Client: My target is a PPC domain-containing protein from Flavobacteriales, possibly just one domain of it: MVSVQDKASIVESLSDFVNNQHIQAGEVTGIGAVNEATLRFFTPSTKSYVDKTFKEQMEVTNISGNVSEVEGKPMLHLHITLGREDYTALAGHLLDAKIRGAAEFIFYPLNTKVVKTKNEEVGLNFYDFEK

My starting minibinder is: SREAEARRLASLIAERAEEQGLNVAVLVLYGEGAVTRDRDGRSRESSLEERIAFRREILADPEVRRAIERVMQ

This is the structural model for those sequences.
Amino acid sequence: MVSVQDKASIVESLSDFVNNQHIQAGEVTGIGAVNEATLRFFTPSTKSYVDKTFKEQMEVTNISGNVSEVEGKPMLHLHITLGREDYTALAGHLLDAKIRGAAEFIFYPLNTKVVKTKNEEVGLNFYDFEK
Amino acid sequence: SREAEARRLASLIAERAEEQGLNVAVLVLYGEGAVTRDRDGRSRESSLEERIAFRREILADPEVRRAIERVMQ
Repeated sequence: MVSVQDKASIVESLSDFVNNQHIQAGEVTGIGAVNEATLRFFTPSTKSYVDKTFKEQMEVTNISGNVSEVEGKPMLHLHITLGREDYTALAGHLLDAKIRGAAEFIFYPLNTKVVKTKNEEVGLNFYDFEK
Repeated sequence: SREAEARRLASLIAERAEEQGLNVAVLVLYGEGAVTRDRDGRSRESSLEERIAFRREILADPEVRRAIERVMQ
């Protein structure tokens, strides 16, 4: 049995791309097909995450997000909408997904550095225009 | 080949952006491979309205849709 799972990480591939293109700020959109996705939910009251991995073939109807600088490095912040075989949808903050088929992404670079720093009171990274 | 189809898809998207004067960079992933089209640093930055319109047009473009299907093969 030949594995049909493509093992290409979307987030790793996007990270490599923004580094190679020297994109430190901008927006990204994309579509594609995956057979694995991990989504994250942040609970503000406890400052904790709940992560869940879905292992099934799904259509990426939308990835959207941005690139900013966090601690001197480009950081992707991505949200995803996934269509399942039964035509129900999953959506949320994307940690990673694995291509099974193809995906395409369009980046809209900005010329200005955009920085986020962690707000310890909230537990999230916020835009920091002072840096 | 899937690489050739991916390169055509990336070129189509970039050509459509150039027609509108938009500064984009394109990444197409296909199985274990990837194709890129570099950004044009001389193009103007896009507005939110332009990005929304461009994405809608590109996803509805029959030529782009056929190119996506070919990459999936």

How does it sit?

Consultant: Its first strand pairs with the target's edge strand, through backbone hydrogen bonds from binder A25, L27 and L29 to target F107, F105 and A103. Those side chains face a hydrophobic patch including target L14, F17 and I99, while the binder's helices cover target E104, I106 and Y108. All structures and binding outcomes here are computed, not measured.

Client: Take A to Y at binder position 25. Does it bind worse than the start?

Consultant: Yes, it is predicted to. The ring keeps target F17 and reaches Q21, I23 and P109, but binder L27 loses target L14. The bulk may displace the strand.

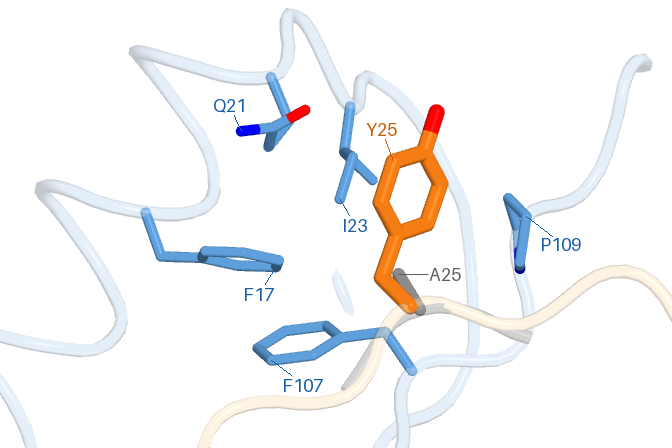
A to Y at position 25 near target F17, Q21 and P109, with the old side chain gray, the new orange and target residues blue. Only one of the repeated predictions is pictured each time, with dashes for its possible hydrogen bonds; the text counts only contacts that most of the models share.

Client: What happens to binding with I to K at position 13 and R to G at 39?

Consultant: It likely drops sharply, with no reliable placement. Binder helix residue I13 lies against target I106, and loop residue R39 meets target H22 and P109. Burying a charge or stripping the loop's side chain could each be responsible.

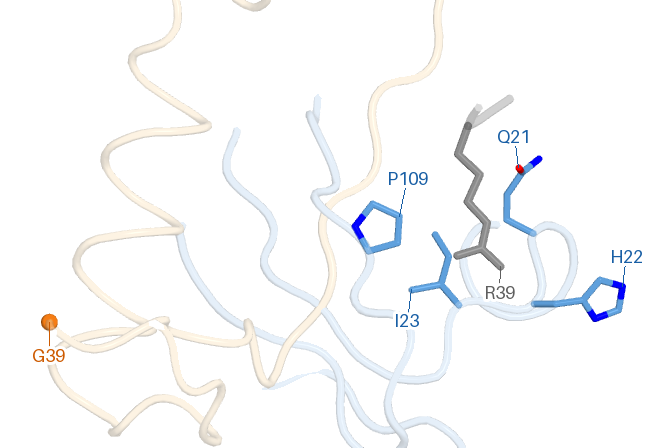
R to G at position 39, laid onto the earlier pose, near target H22 and P109.

Client: Would R to N at position 55 with V to L at 71 gain or lose affinity?

Consultant: It likely gains, and becomes the template for later swaps. On the binder's second helix, N55 keeps the hydrogen bond to target T29 and trades N62 for Y108, perhaps a better match for a short polar group. Binder L71 still touches target A102. Either swap could be helping.

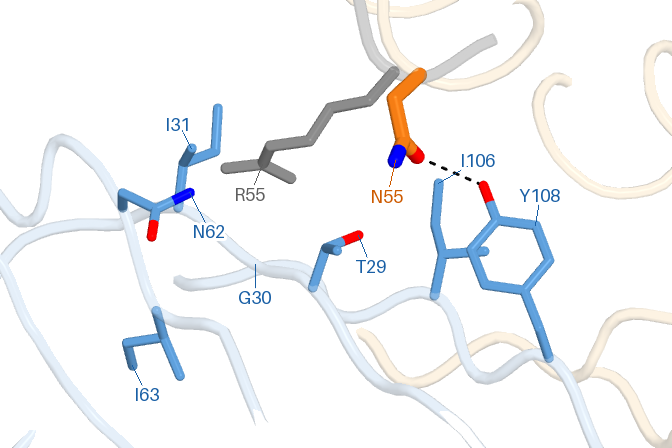
R to N at position 55 near target T29, N62 and Y108.

Client: Is I to V at position 13 with V to L at 26 worse than the template?

Consultant: Yes, far worse in prediction, with no dependable pose. Valine may shrink the binder's cover over target I106. Binder strand residue V26 only grazes target F17 and F105, so leucine might instead disturb the fold.

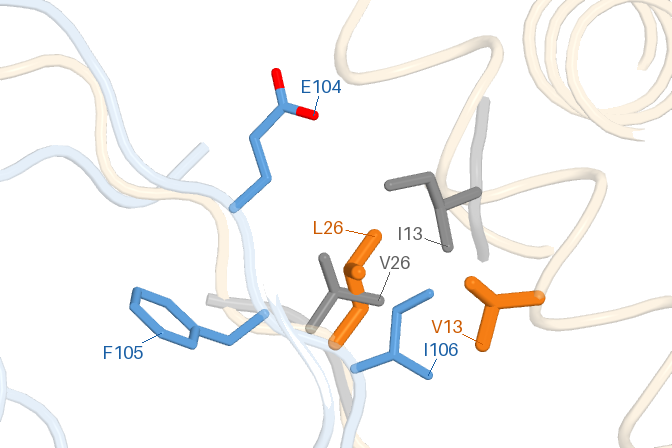
V to L at position 26 and I to V at 13 near target E104, F105 and I106.

Client: Rate N to D at position 23.

Consultant: Beneficial, the predictions say, so this is the new template. This binder loop residue goes from brushing target P109 to resting against it, and binder I58 gains target I106. No salt bridge appears, so the charge's role is unclear.

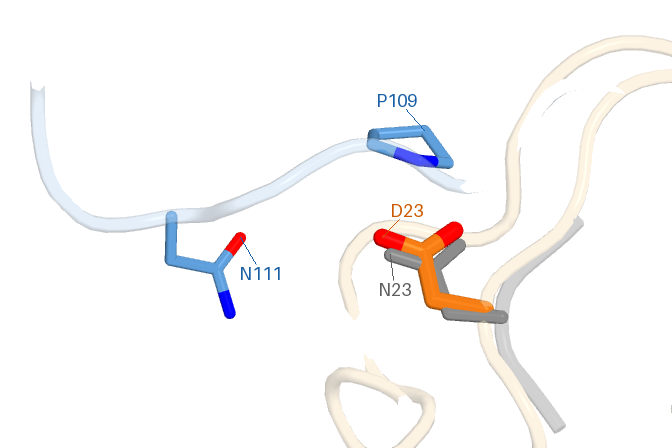
N to D at position 23 near target P109 and N111.

Client: Is L to V at position 27 with R to L at 39 worse?

Consultant: Yes, it is modelled as worse. Binder V27 keeps its backbone pairing, but its side chain trades target F105 for F107. Binder L39 loses a backbone hydrogen bond to target Q21. Valine may underfill the patch, though either swap could be costly.

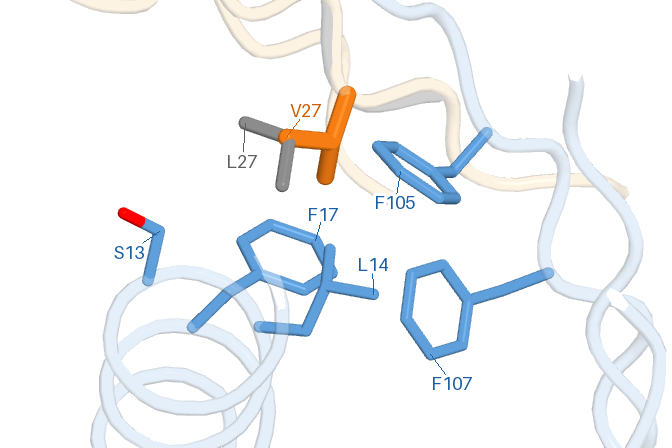
L to V at position 27 near target L14, F17, F105 and F107.

Client: What do R to V at position 37 and D to P at 38 do to binding?

Consultant: It likely goes up, and the template takes both. Binder V37 makes no lasting target contact, and P38 gives up a hydrogen bond to target Q21, though binder L29 gains target I10. Valine suits strands and proline stiffens loops, so the benefit may be structural.

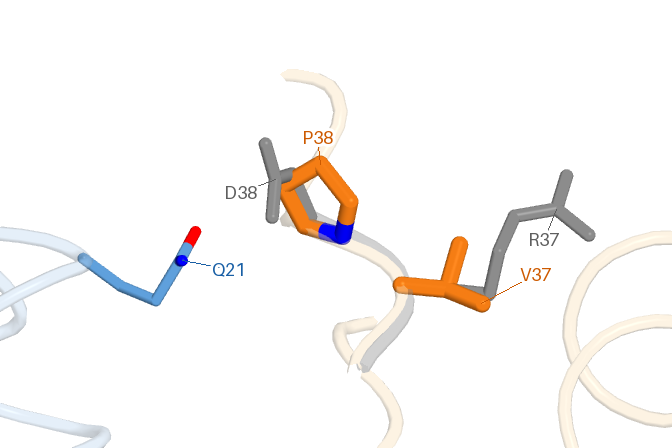
D to P at position 38 and R to V at 37 near target Q21.

Client: Does V to I at position 28 gain or lose affinity?

Consultant: It likely loses. Both side chains sit on the binder's first strand against target E104, but binder L29 now loses target I10. The extra bulk may nudge the strand.

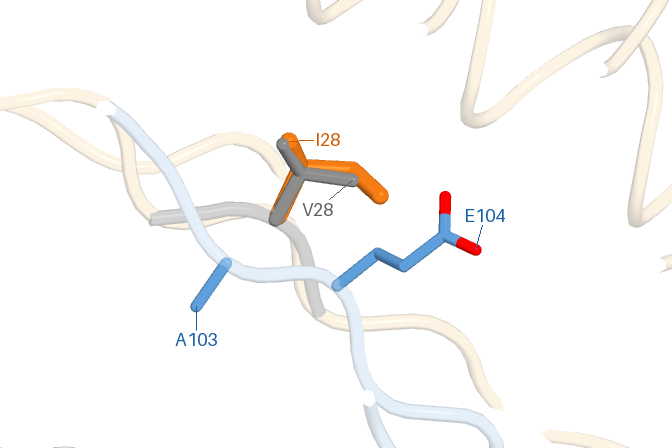
V to I at position 28 near target A103 and E104.

Client: Is A to P at position 25 with P to M at 38 worse than the template?

Consultant: Yes, much worse by prediction. Binder M38 reaches target F17, and P25 keeps a backbone bond to target F107, but binder L27 again loses target L14. Proline has no backbone NH and may distort the pairing.

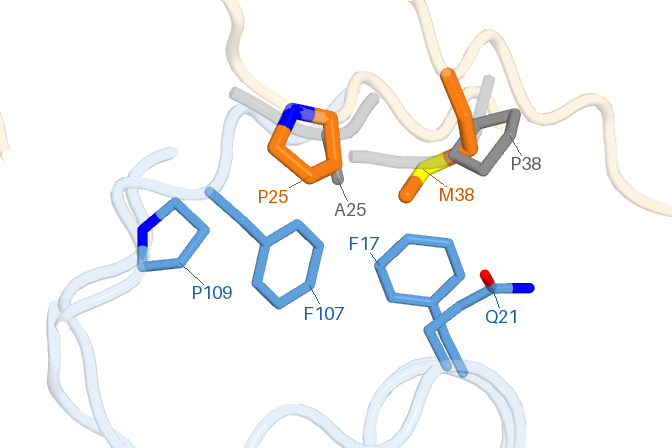
A to P at position 25 and P to M at 38 near target F17, Q21 and F107.

Client: Rate E to M at position 45 with I to P at 68.

Consultant: Very harmful, most likely. Binder loop residue 45 loses its hydrogen bonds to target N111, and position 68 loses target E104. Proline may also break the binder's last helix.

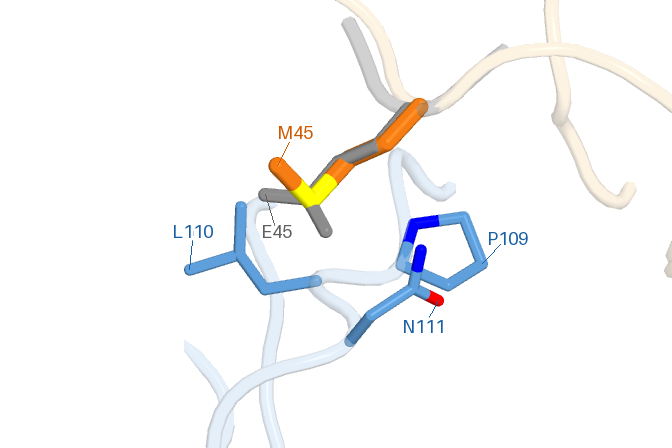
E to M at position 45 near target L110 and N111.

Client: Is R to F at position 39 with R to W at 51 worse?

Consultant: Yes, it is predicted to be far worse. Both rings find contacts, but binder position 39 loses its hydrogen bond to target N111, and helix position 51 its salt bridge with target E27. Added hydrophobic surface apparently cannot replace these.

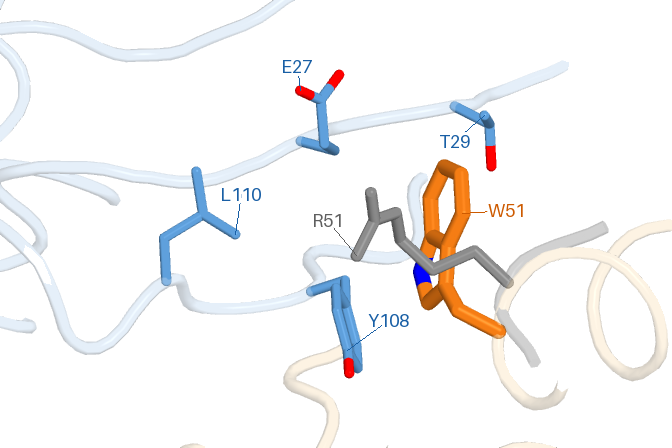
R to W at position 51 near target E27, T29 and Y108.

Client: What happens with L to F at position 29 and F to M at 54?

Consultant: Binding likely falls steeply, and the placement becomes uncertain. Binder L29 nestles among target I10, S13, I99 and F105, where a ring may not fit. Methionine also removes the binder's aromatic cover over target I106 and Y108.

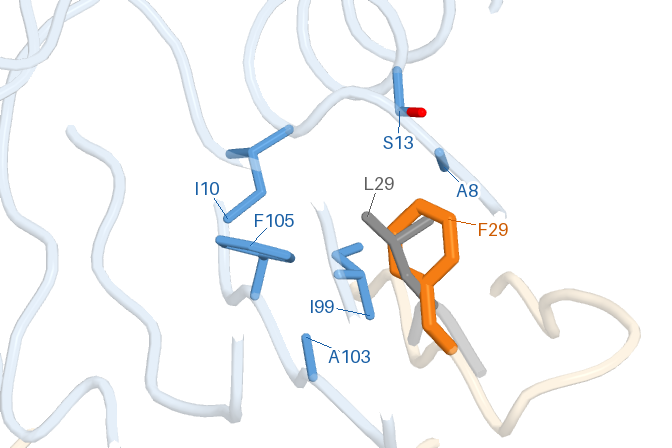
L to F at position 29 near target I10, S13, I99 and F105.

Client: Would F to H at position 54 with N to R at 55 gain or lose affinity?

Consultant: It likely loses a great deal. Binder H54 adds a hydrogen bond to target Y108, and R55 a salt bridge with target E27, but N55's bonds to target T29 and Y108 go. Histidine may also be too polar beside target I106.

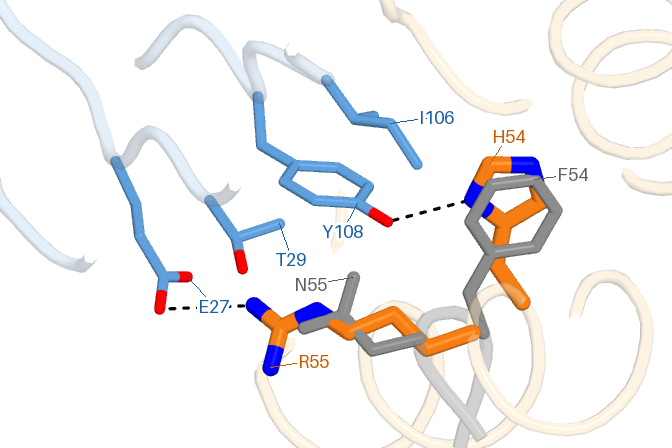
N to R at position 55 and F to H at 54 near target E27, T29, I106 and Y108.

Client: Is D to N at position 23 with R to Y at 39 worse than the template?

Consultant: Yes, worse in the model. Binder N23 only skims target P109, while Y39 gains target I23 but loses the hydrogen bond to N111. Either loss could matter.

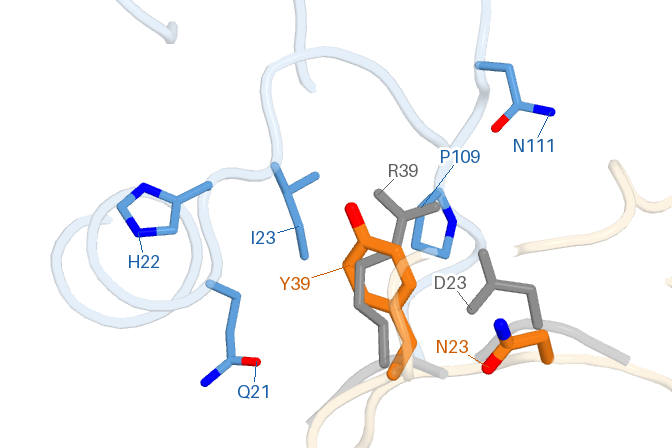
R to Y at position 39 and D to N at 23 near target I23, P109 and N111.

Client: Rate V to T at position 24 with A to N at 25.

Consultant: Strongly harmful, most likely. Binder T24 keeps target I106 and Y108 but brings a hydroxyl to that hydrophobic surface. Binder N25 hydrogen-bonds to target Q21, yet binder L27 loses target L14, as with the other larger residues at 25, which suggests crowding.

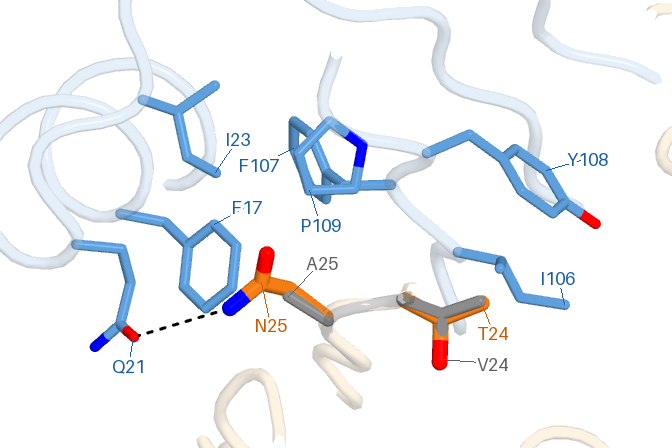
A to N at position 25 and V to T at 24 near target F17, Q21, I106 and Y108.

Client: Is V to S at position 28 with L to N at 59 worse?

Consultant: Yes, it is expected to be. Binder S28 hardly reaches target E104, and helix position 59 lets go of target I31. Both polar replacements probably give up useful packing.

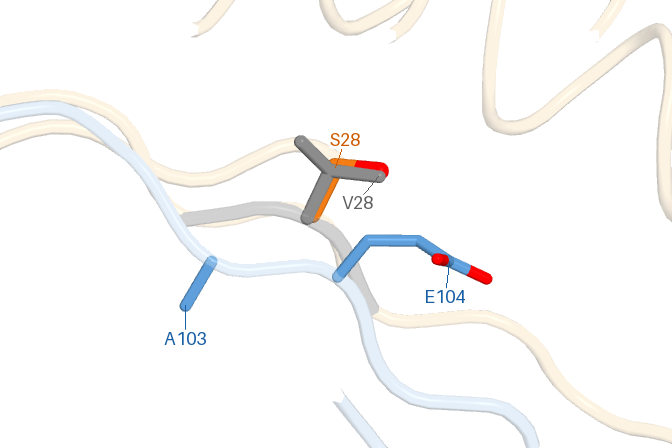
V to S at position 28 near target A103 and E104.

Client: What do P to D at position 38 and R to P at 39 do to binding?

Consultant: It likely goes down. Binder D38 recovers the hydrogen bond to target Q21, but P39 loses the one to N111, and binder D23 slips off target P109. Moving the proline may reshape the loop.

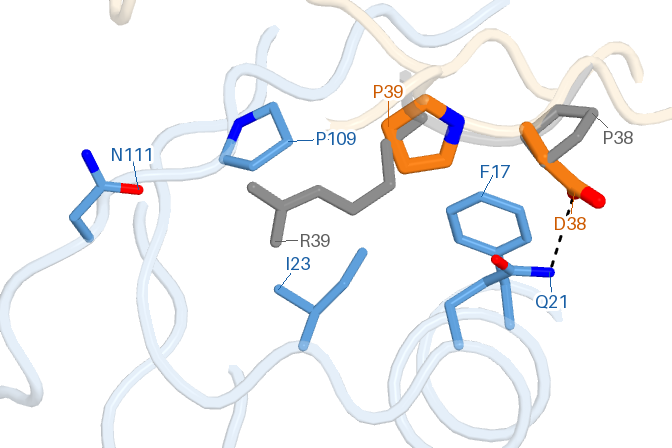
R to P at position 39 and P to D at 38 near target Q21, P109 and N111.

Client: Does D to N at position 23 alone gain or lose affinity?

Consultant: It likely loses. Binder R39 regains a hydrogen bond to target H22's backbone, but N23 loosens against target P109. This supports aspartate in its own right.

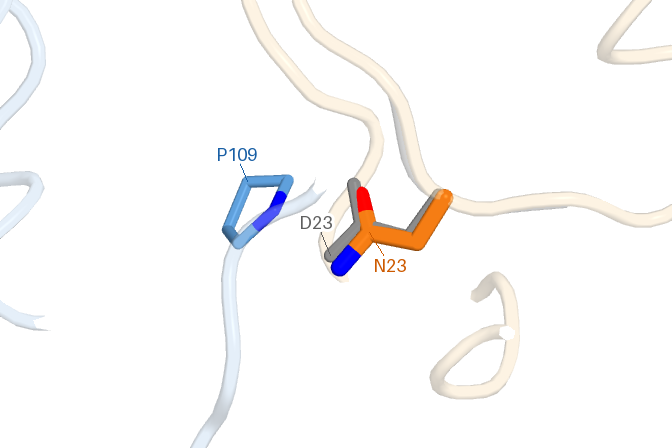
D to N at position 23 near target P109.

Client: Which design is best overall?

Consultant: The template carrying D23, V37, P38, N55 and L71. It is predicted to bind far better than the start, with a confidently modelled interface: SREAEARRLASLIAERAEEQGLDVAVLVLYGEGAVTVPRDGRSRESSLEERIAFNREILADPEVRRAIERLMQ

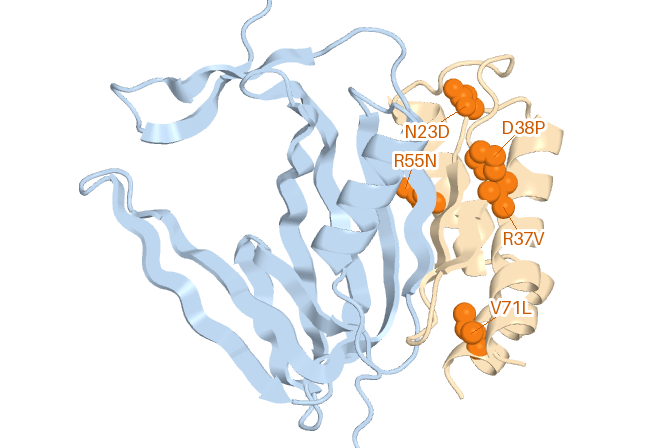
The final complex, target pale blue and binder pale orange, with side chains changed from the start as orange spheres.

Client: So what does this target want?

Consultant: The predictions favor a strand paired with target A103, F105 and F107, carrying closely sized hydrophobic side chains: small A25 against target F17, L27 and L29 in the adjoining patch, and V28 beside target E104. They favor nonpolar cover over target I106 and Y108 from binder I13, V24 and F54.

Around the rim, they prefer binder D23 at target P109, R51 paired with target E27, N55 bonded to target T29 and Y108, and R39 and E45 bonded to target N111. They disfavor enlarging the pairing strand's side chains, putting proline in that strand or the last helix, and trading polar partners for hydrophobic bulk. Only the preferences at binder positions 23, 25 and 28 rest on single swaps, so the others are less certain.